# A nanobody against the acidic face of UspA

A glutamate flanked by aspartates on an acidic helix marked the site on this target, the universal stress protein UspA from Halobacteria. Beside the helix lay a strand and a hydrophobic patch. Nothing here was measured: structures and binding effects alike were computational predictions.

Target sequence: MKFLVAVDGSEESENALAYAADIADAMDGSITIVYAADPTVRDEGGDEPNVSLWDADRRLTLESVADVEQRGLDLLEDAADFAAELGQDVEVELLYGDPVTEISDYADEKGFDAIFVGHRGRSERTDAMVGSVAKSIVERATIPVTVVR

Starting nanobody (VHH): EVQLVESGGGLVRAGGSLRLSCAASLRSRRVVIMLMGWFRQDPGKEREFVAAIRRKDGSTSYPDSVKGRFTISKDNARNAVYLQMNNLKPEDTAVYYCAVAGSVSVKESSFTYWGQGTQVTVSS

Modelled complex:
Amino acid sequence: MKFLVAVDGSEESENALAYAADIADAMDGSITIVYAADPTVRDEGGDEPNVSLWDADRRLTLESVADVEQRGLDLLEDAADFAAELGQDVEVELLYGDPVTEISDYADEKGFDAIFVGHRGRSERTDAMVGSVAKSIVERATIPVTVVR
Amino acid sequence: EVQLVESGGGLVRAGGSLRLSCAASLRSRRVVIMLMGWFRQDPGKEREFVAAIRRKDGSTSYPDSVKGRFTISKDNARNAVYLQMNNLKPEDTAVYYCAVAGSVSVKESSFTYWGQGTQVTVSS
Repeated sequence: MKFLVAVDGSEESENALAYAADIADAMDGSITIVYAADPTVRDEGGDEPNVSLWDADRRLTLESVADVEQRGLDLLEDAADFAAELGQDVEVELLYGDPVTEISDYADEKGFDAIFVGHRGRSERTDAMVGSVAKSIVERATIPVTVVR
Repeated sequence: EVQLVESGGGLVRAGGSLRLSCAASLRSRRVVIMLMGWFRQDPGKEREFVAAIRRKDGSTSYPDSVKGRFTISKDNARNAVYLQMNNLKPEDTAVYYCAVAGSVSVKESSFTYWGQGTQVTVSS
């Protein structure tokens, strides 16, 4: 079975990866970890959108996109290290775009059997039990989605 | 996909040095490279791991046969990886291959893209 785990650096996404690793170990399944980098060049968790730099200097905007990419790559490599500590040699993929659309479409495109996500994302600051990204992935996906607390 | 081009091979006397270079060309943003490394192979033998370097922190891995003599380094601006080979011995004679992996495992099976190889010959 092929499992897709969406991560964003939050503890919740790490819990989702740990749970998927337990299942994959038990079933001889495989794991792919994904992160979706938002092309708006806005720093995740930042208060200032990088788009304002776009209007002033395209060179500065390009450096901001490169910084977002490097943070995404760092996050994926950290997640791969965590999975290795759990006994899982995983593949990783960097996606560009809206997390809901990109993760759901990637799962369909590559024929994954299940998606694992944390119940909340890093940028979500709500009292709701399940964050808007997790809810939207459940609504959009055509395969089983496990929301991990 | 990734294209890898090695250079810097050649003939050198025992005790000499060579520096191998590998330039990477990425055709897709989706290709994630976590490790870059070098393998070598004598005709009729299995490939041997030589060195690897991590993308994020630049940490390195070497087998005992080359540790202390070979140094891997990278240049992110040029998408390049280098192998400095010092105190070369005749047993270092081989075709040297650059390879990259989208995982953190140094197993040969984890390396997805390979170069064509460059010959290194060490004479006594």

Numbering is sequential along each chain, not by an antibody scheme. Each round mutated the baseline, the best nanobody so far, and was compared with it.

## CDR2 and the acidic helix

In round 1, R to T at position 54 was predicted to impair binding severely. The nanobody's R54 had lain against target E77 and formed salt bridges with E77 and D81. Threonine is short and neutral, which probably explained why the model could no longer place the binder reliably.

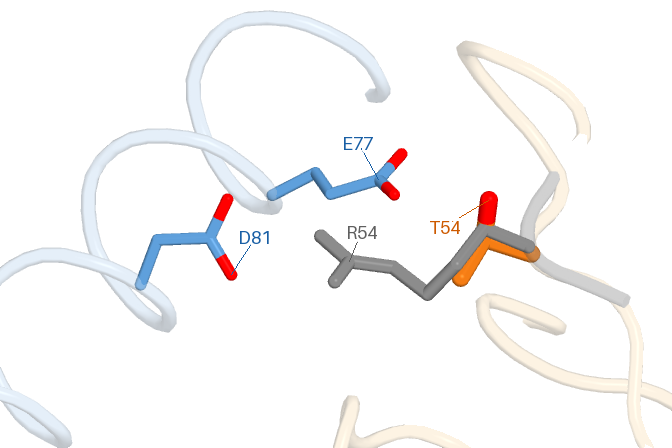
R to T at position 54 near target E77 and D81, with the old side chain gray, the new one orange and target residues blue. These views use one predicted model apiece and draw its polar contacts as dashes; the text counts only contacts that most of the models share.

Round 2 combined R to K at position 30 with R to P at position 54, and scored far below the baseline. In CDR1, R30 had touched target E93 and Y106 and paired with E109. Lysine kept that charge, whereas proline removed the charge at 54 and restricted the backbone. Proline was the likelier culprit, though neither was isolated here.

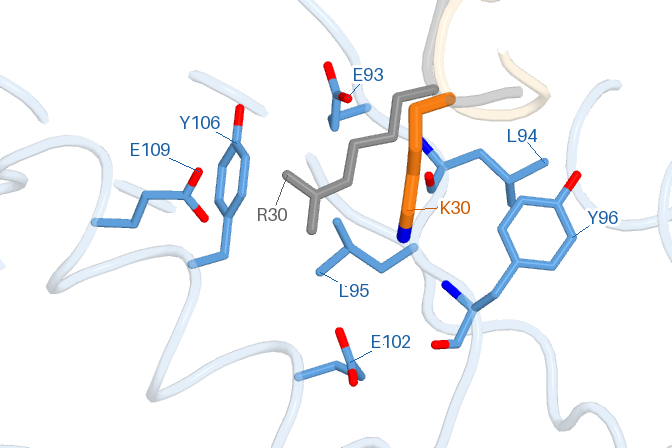
R to K at position 30, laid onto the earlier pose, near target E93, Y106 and E109.

Round 3, R to Q at position 55, made the nanobody much less likely to bind, by the model. R55 had hydrogen-bonded to target Q70 and the L73 backbone, rested on L73, and formed salt bridges with D74 and E77. Glutamine can donate hydrogen bonds but lacks the charge and reach, and no dependable complex emerged.

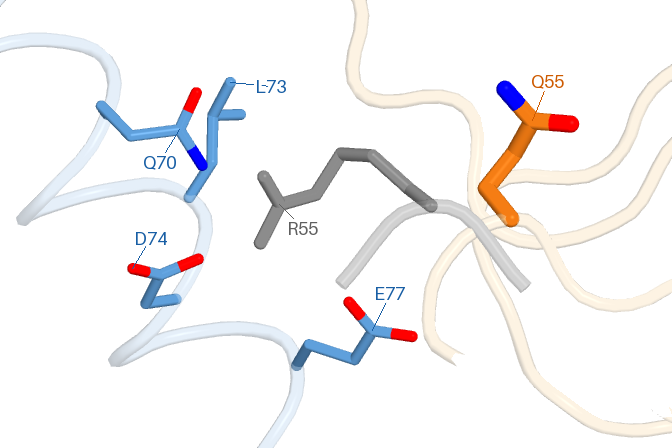
R to Q at position 55 with target Q70, L73, D74 and E77.

Round 4 paired R to K at position 55 with G to D at position 102, and came out far behind in the prediction. Lysine kept the charge but lacked arginine's broad hydrogen-bonding head. In CDR3, G102 had only grazed target V90, E91 and V92, so aspartate brought a negative charge toward an acidic strand. Either could have unsettled the complex.

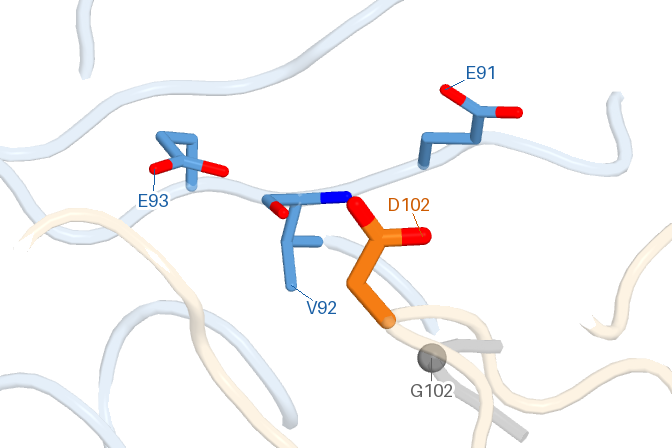
G to D at position 102 beside target E91, V92 and E93.

## CDR3, CDR1 and the strand

V to A at position 104 and S to Y at position 105, in round 5, were expected to reduce affinity sharply. The nanobody's V104 had rested on target A80, while S105 brushed D89. Lost hydrophobic contact or crowding by the ring may have been responsible, but the binder's position became too uncertain to tell.

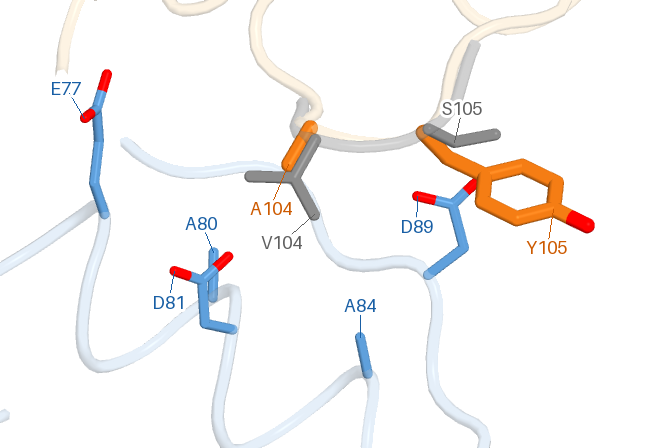
V to A at position 104 and S to Y at position 105, with target A80, A84 and D89.

Round 6, R to Y at position 29 with M to N at position 34, scored far below the baseline. R29 had paired with target E69 and lain against Y96, and M34 had nestled among L76, E77 and V92. The mutations removed a charge and put a polar amide in a largely hydrophobic spot, both plausible costs.

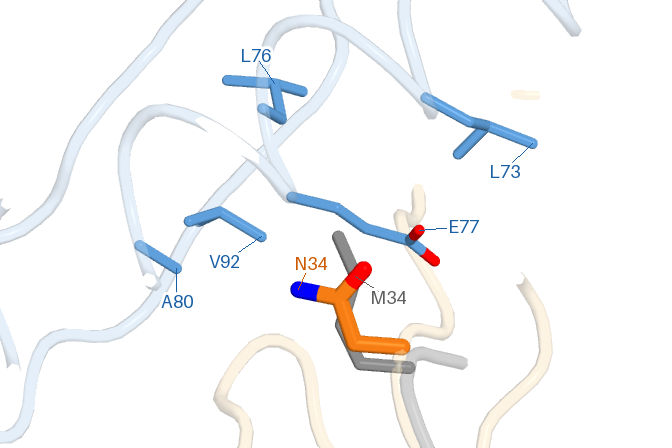
M to N at position 34 among target L73, L76, E77 and V92.

In round 7, S to W at position 110 and T to R at position 112 were predicted to improve binding, and both entered the baseline. Neither original residue had touched the target steadily. W110 now covered target D89, V90 and E91, and R112 formed a salt bridge with E91.

Nearby, the nanobody's G102 gained a backbone-to-backbone hydrogen bond with target V92, S103 bonded to the V90 backbone, and M34 shifted from L76 to L73. The pair appeared to seat CDR3 along the strand, though their shares of the gain were unknown.

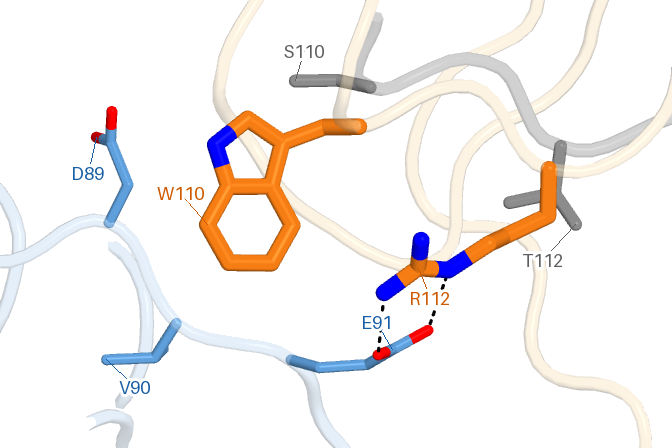
S to W at position 110 and T to R at position 112, with target D89, V90 and E91.

## The basic residues facing the helix

Round 8 changed R to H at both positions 54 and 55, and came out far behind in the prediction. Histidine is shorter and mostly neutral, so it probably could not replace the arginines' salt bridges to target D74, E77 and D81.

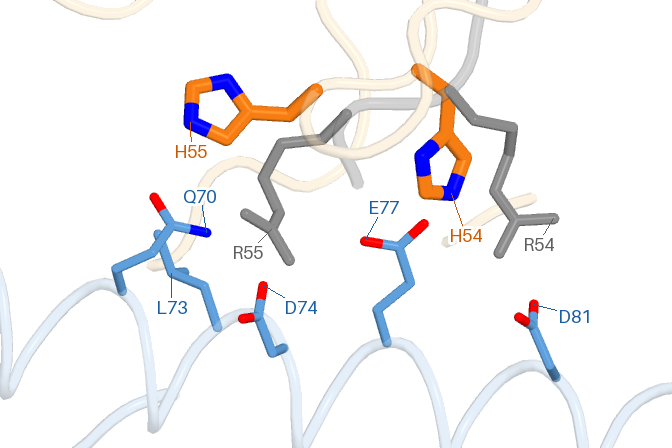
R to H at positions 54 and 55, with target Q70, D74, E77 and D81.

With K to Y at position 56 and R to M at position 112, the round 9 variant was much less likely to bind, by the model. K56 had lain against target D74 and E77, made a backbone hydrogen bond to E77 and paired with D78. R112 had paired with E91. Both charges went at once, so neither could be singled out.

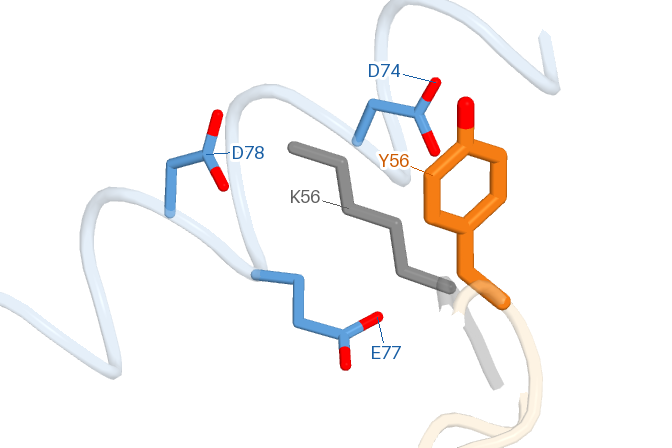
K to Y at position 56, laid onto the earlier pose, near target D74, E77 and D78.

Round 10, R to K at position 54, scored below the baseline. K54 kept the salt bridge with target D81 but lost arginine's contacts with E77, and the nanobody's D57 now sat close to that like-charged glutamate. The drop was milder than with threonine, suggesting that charge helped but arginine's shape was needed to engage both carboxylates.

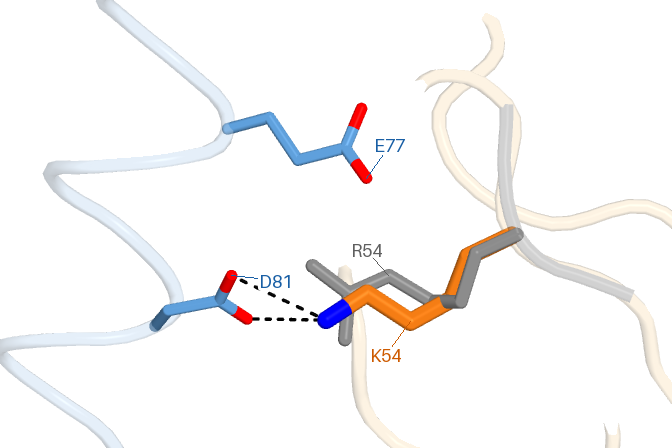
R to K at position 54 with target E77 and D81.

Round 11 joined R to M at position 30 with R to H at position 55, and was expected to reduce affinity greatly. R30 by then only skimmed target E93 and L94, so losing R55's network around D74 and E77 seemed the likelier cause.

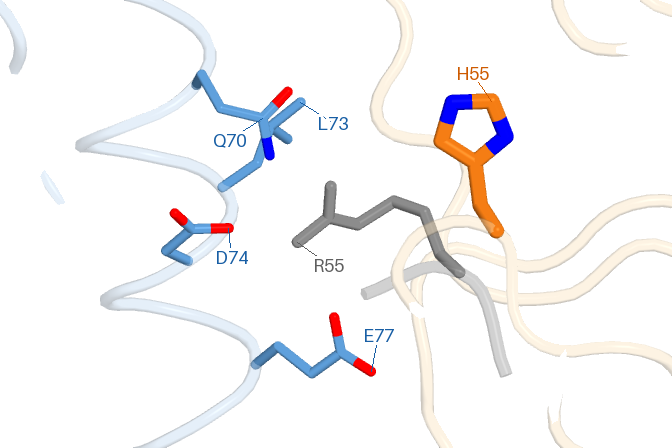
R to H at position 55 with target Q70, L73, D74 and E77.

R to G at position 30 with R to Q at position 55, in round 12, was predicted to impair binding heavily. Glutamine at 55 had done the same alone, so the result said little about removing R30's light contact with the target strand.

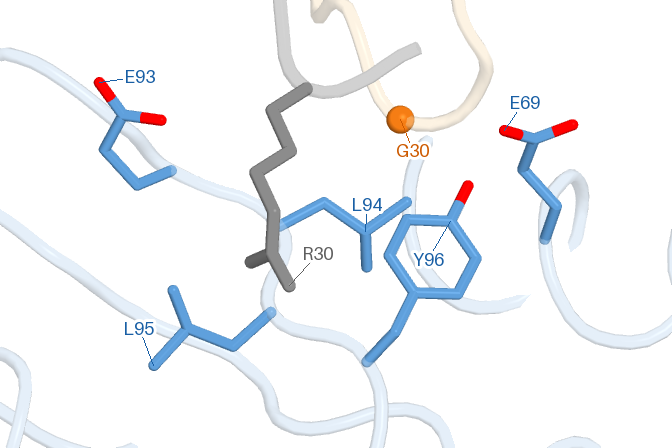
R to G at position 30 near target E93, L94 and Y96.

## Along the strand edge

Round 13, G to S at position 102, came out ahead in the prediction and was carried forward. The backbone hydrogen bond with target V92 persisted, while the nanobody's R30 settled against E93 and M34 regained L76. Serine added no contact of its own but may have steadied the loop, being less flexible than glycine.

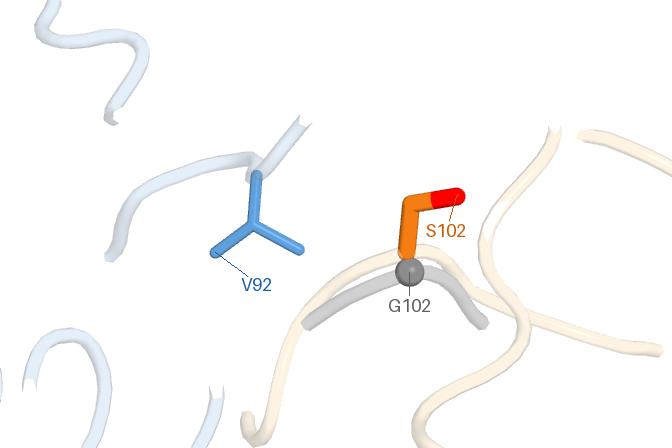
G to S at position 102 with target V92.

In round 14, S to D at position 105 and R to E at position 112 scored far below the baseline. S105 had by then been resting on target D89 and hydrogen-bonding to it, and R112 had paired with E91. Each mutation set a carboxylate opposite another, so repulsion was the likely cause.

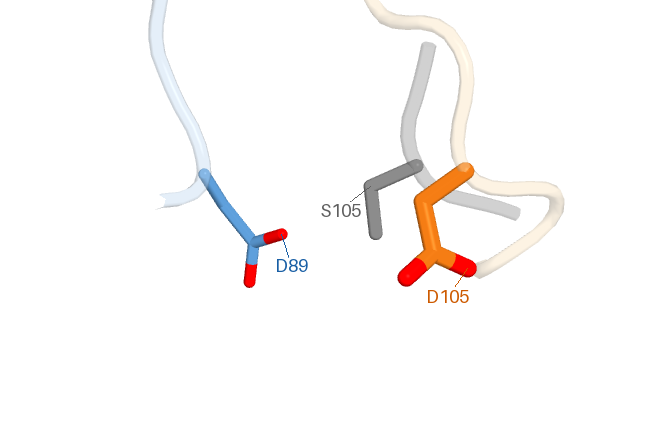
S to D at position 105 facing target D89.

## CDR1 and the hydrophobic patch

M to Y at position 34, in round 15, left the nanobody far less likely to bind, by the model. M34 had fitted among target L73, L76, E77 and V92. A rigid ring with a polar tip was probably too bulky for that space.

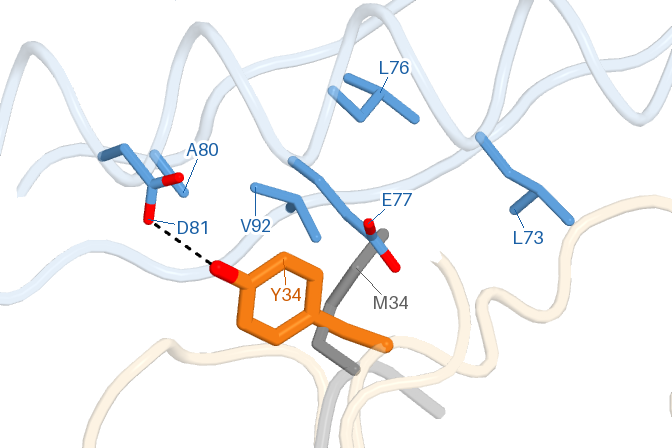
M to Y at position 34 among target L73, L76, E77 and V92.

Round 16, M to R at position 36, was expected to enhance affinity and joined the baseline. Neither residue touched the target steadily, and the nanobody's R30 lost its contact with target E93, so the contacts did not explain the gain. Long-range attraction to the acidic surface was one possibility.

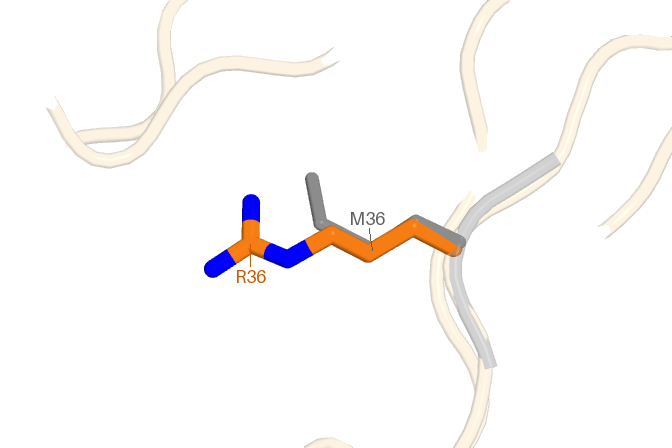
M to R at position 36, with no target residue close enough to be drawn.

In round 17, R to K at position 30 scored about level with the baseline and was not kept. R30 had been pairing with target E109, whereas K30 only grazed E93. That salt bridge thus seemed dispensable, which pointed further toward proline as the problem in round 2.

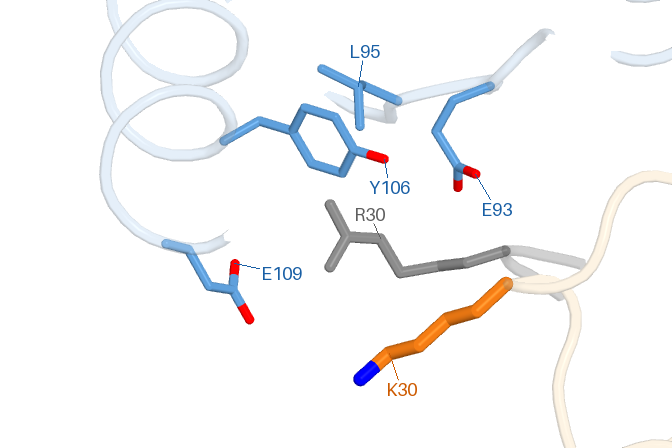
R to K at position 30 near target E93, Y106 and E109.

Round 18 combined M to L at position 34 with G to S at position 58, and was predicted to improve binding, so both were kept. L34 held on to target E77 and V92 but gave up L73 and L76. In CDR2, neither G58 nor S58 touched the target steadily. With less contact, the gain had no clear explanation and could not be credited to either mutation.

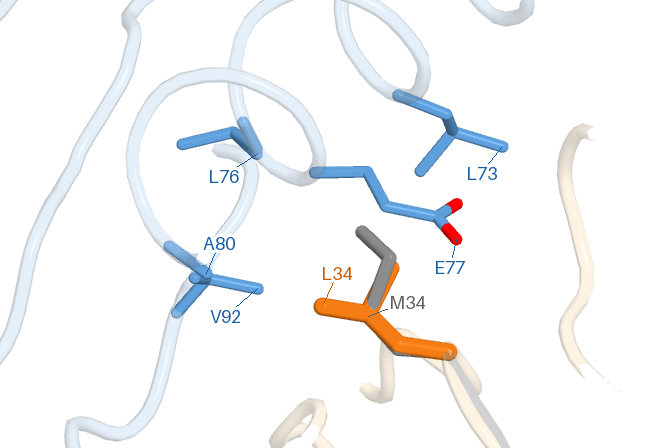
M to L at position 34 among target L73, L76, E77 and V92.

## What the predictions favored

The round 18 design was the best overall and scored far above the start, with a confidently modelled interface. It carried L34, R36, S58, S102, W110 and R112.

Final sequence: EVQLVESGGGLVRAGGSLRLSCAASLRSRRVVILLRGWFRQDPGKEREFVAAIRRKDSSTSYPDSVKGRFTISKDNARNAVYLQMNNLKPEDTAVYYCAVASSVSVKESWFRYWGQGTQVTVSS

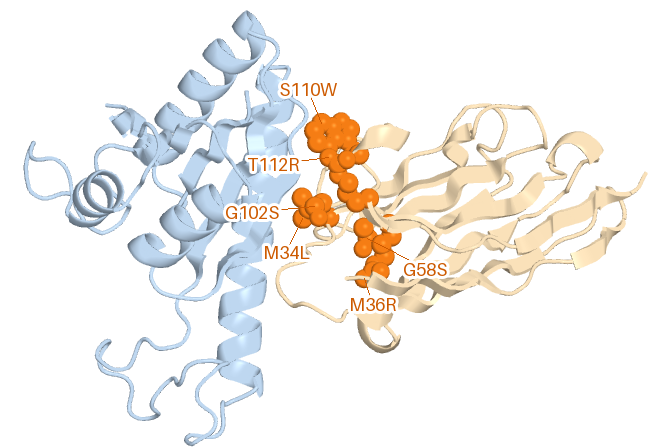
The final complex, with the target pale blue, the binder pale orange and side chains that differ from the start as orange spheres.

The predictions favored long, basic side chains against the target's acidic helix. Above all, they favored arginine at binder positions 54 and 55, sharing E77 and reaching D81 and D74, with K56 alongside at D78. Binder position 34 suited a medium aliphatic residue against target V92, flanked by V32 and V104.

Along the strand, the model favored small serines at binder positions 102, 103 and 105, hydrogen-bonding to the target backbone and D89, together with W110 and R112 around E91. R29 and K107 paired with target E69 and D89 at the edges, while binder position 30 tolerated lysine. The predictions argued against replacing the CDR2 arginines, putting a bulky ring at 34, or bringing acidic CDR3 residues near target D89 and E91.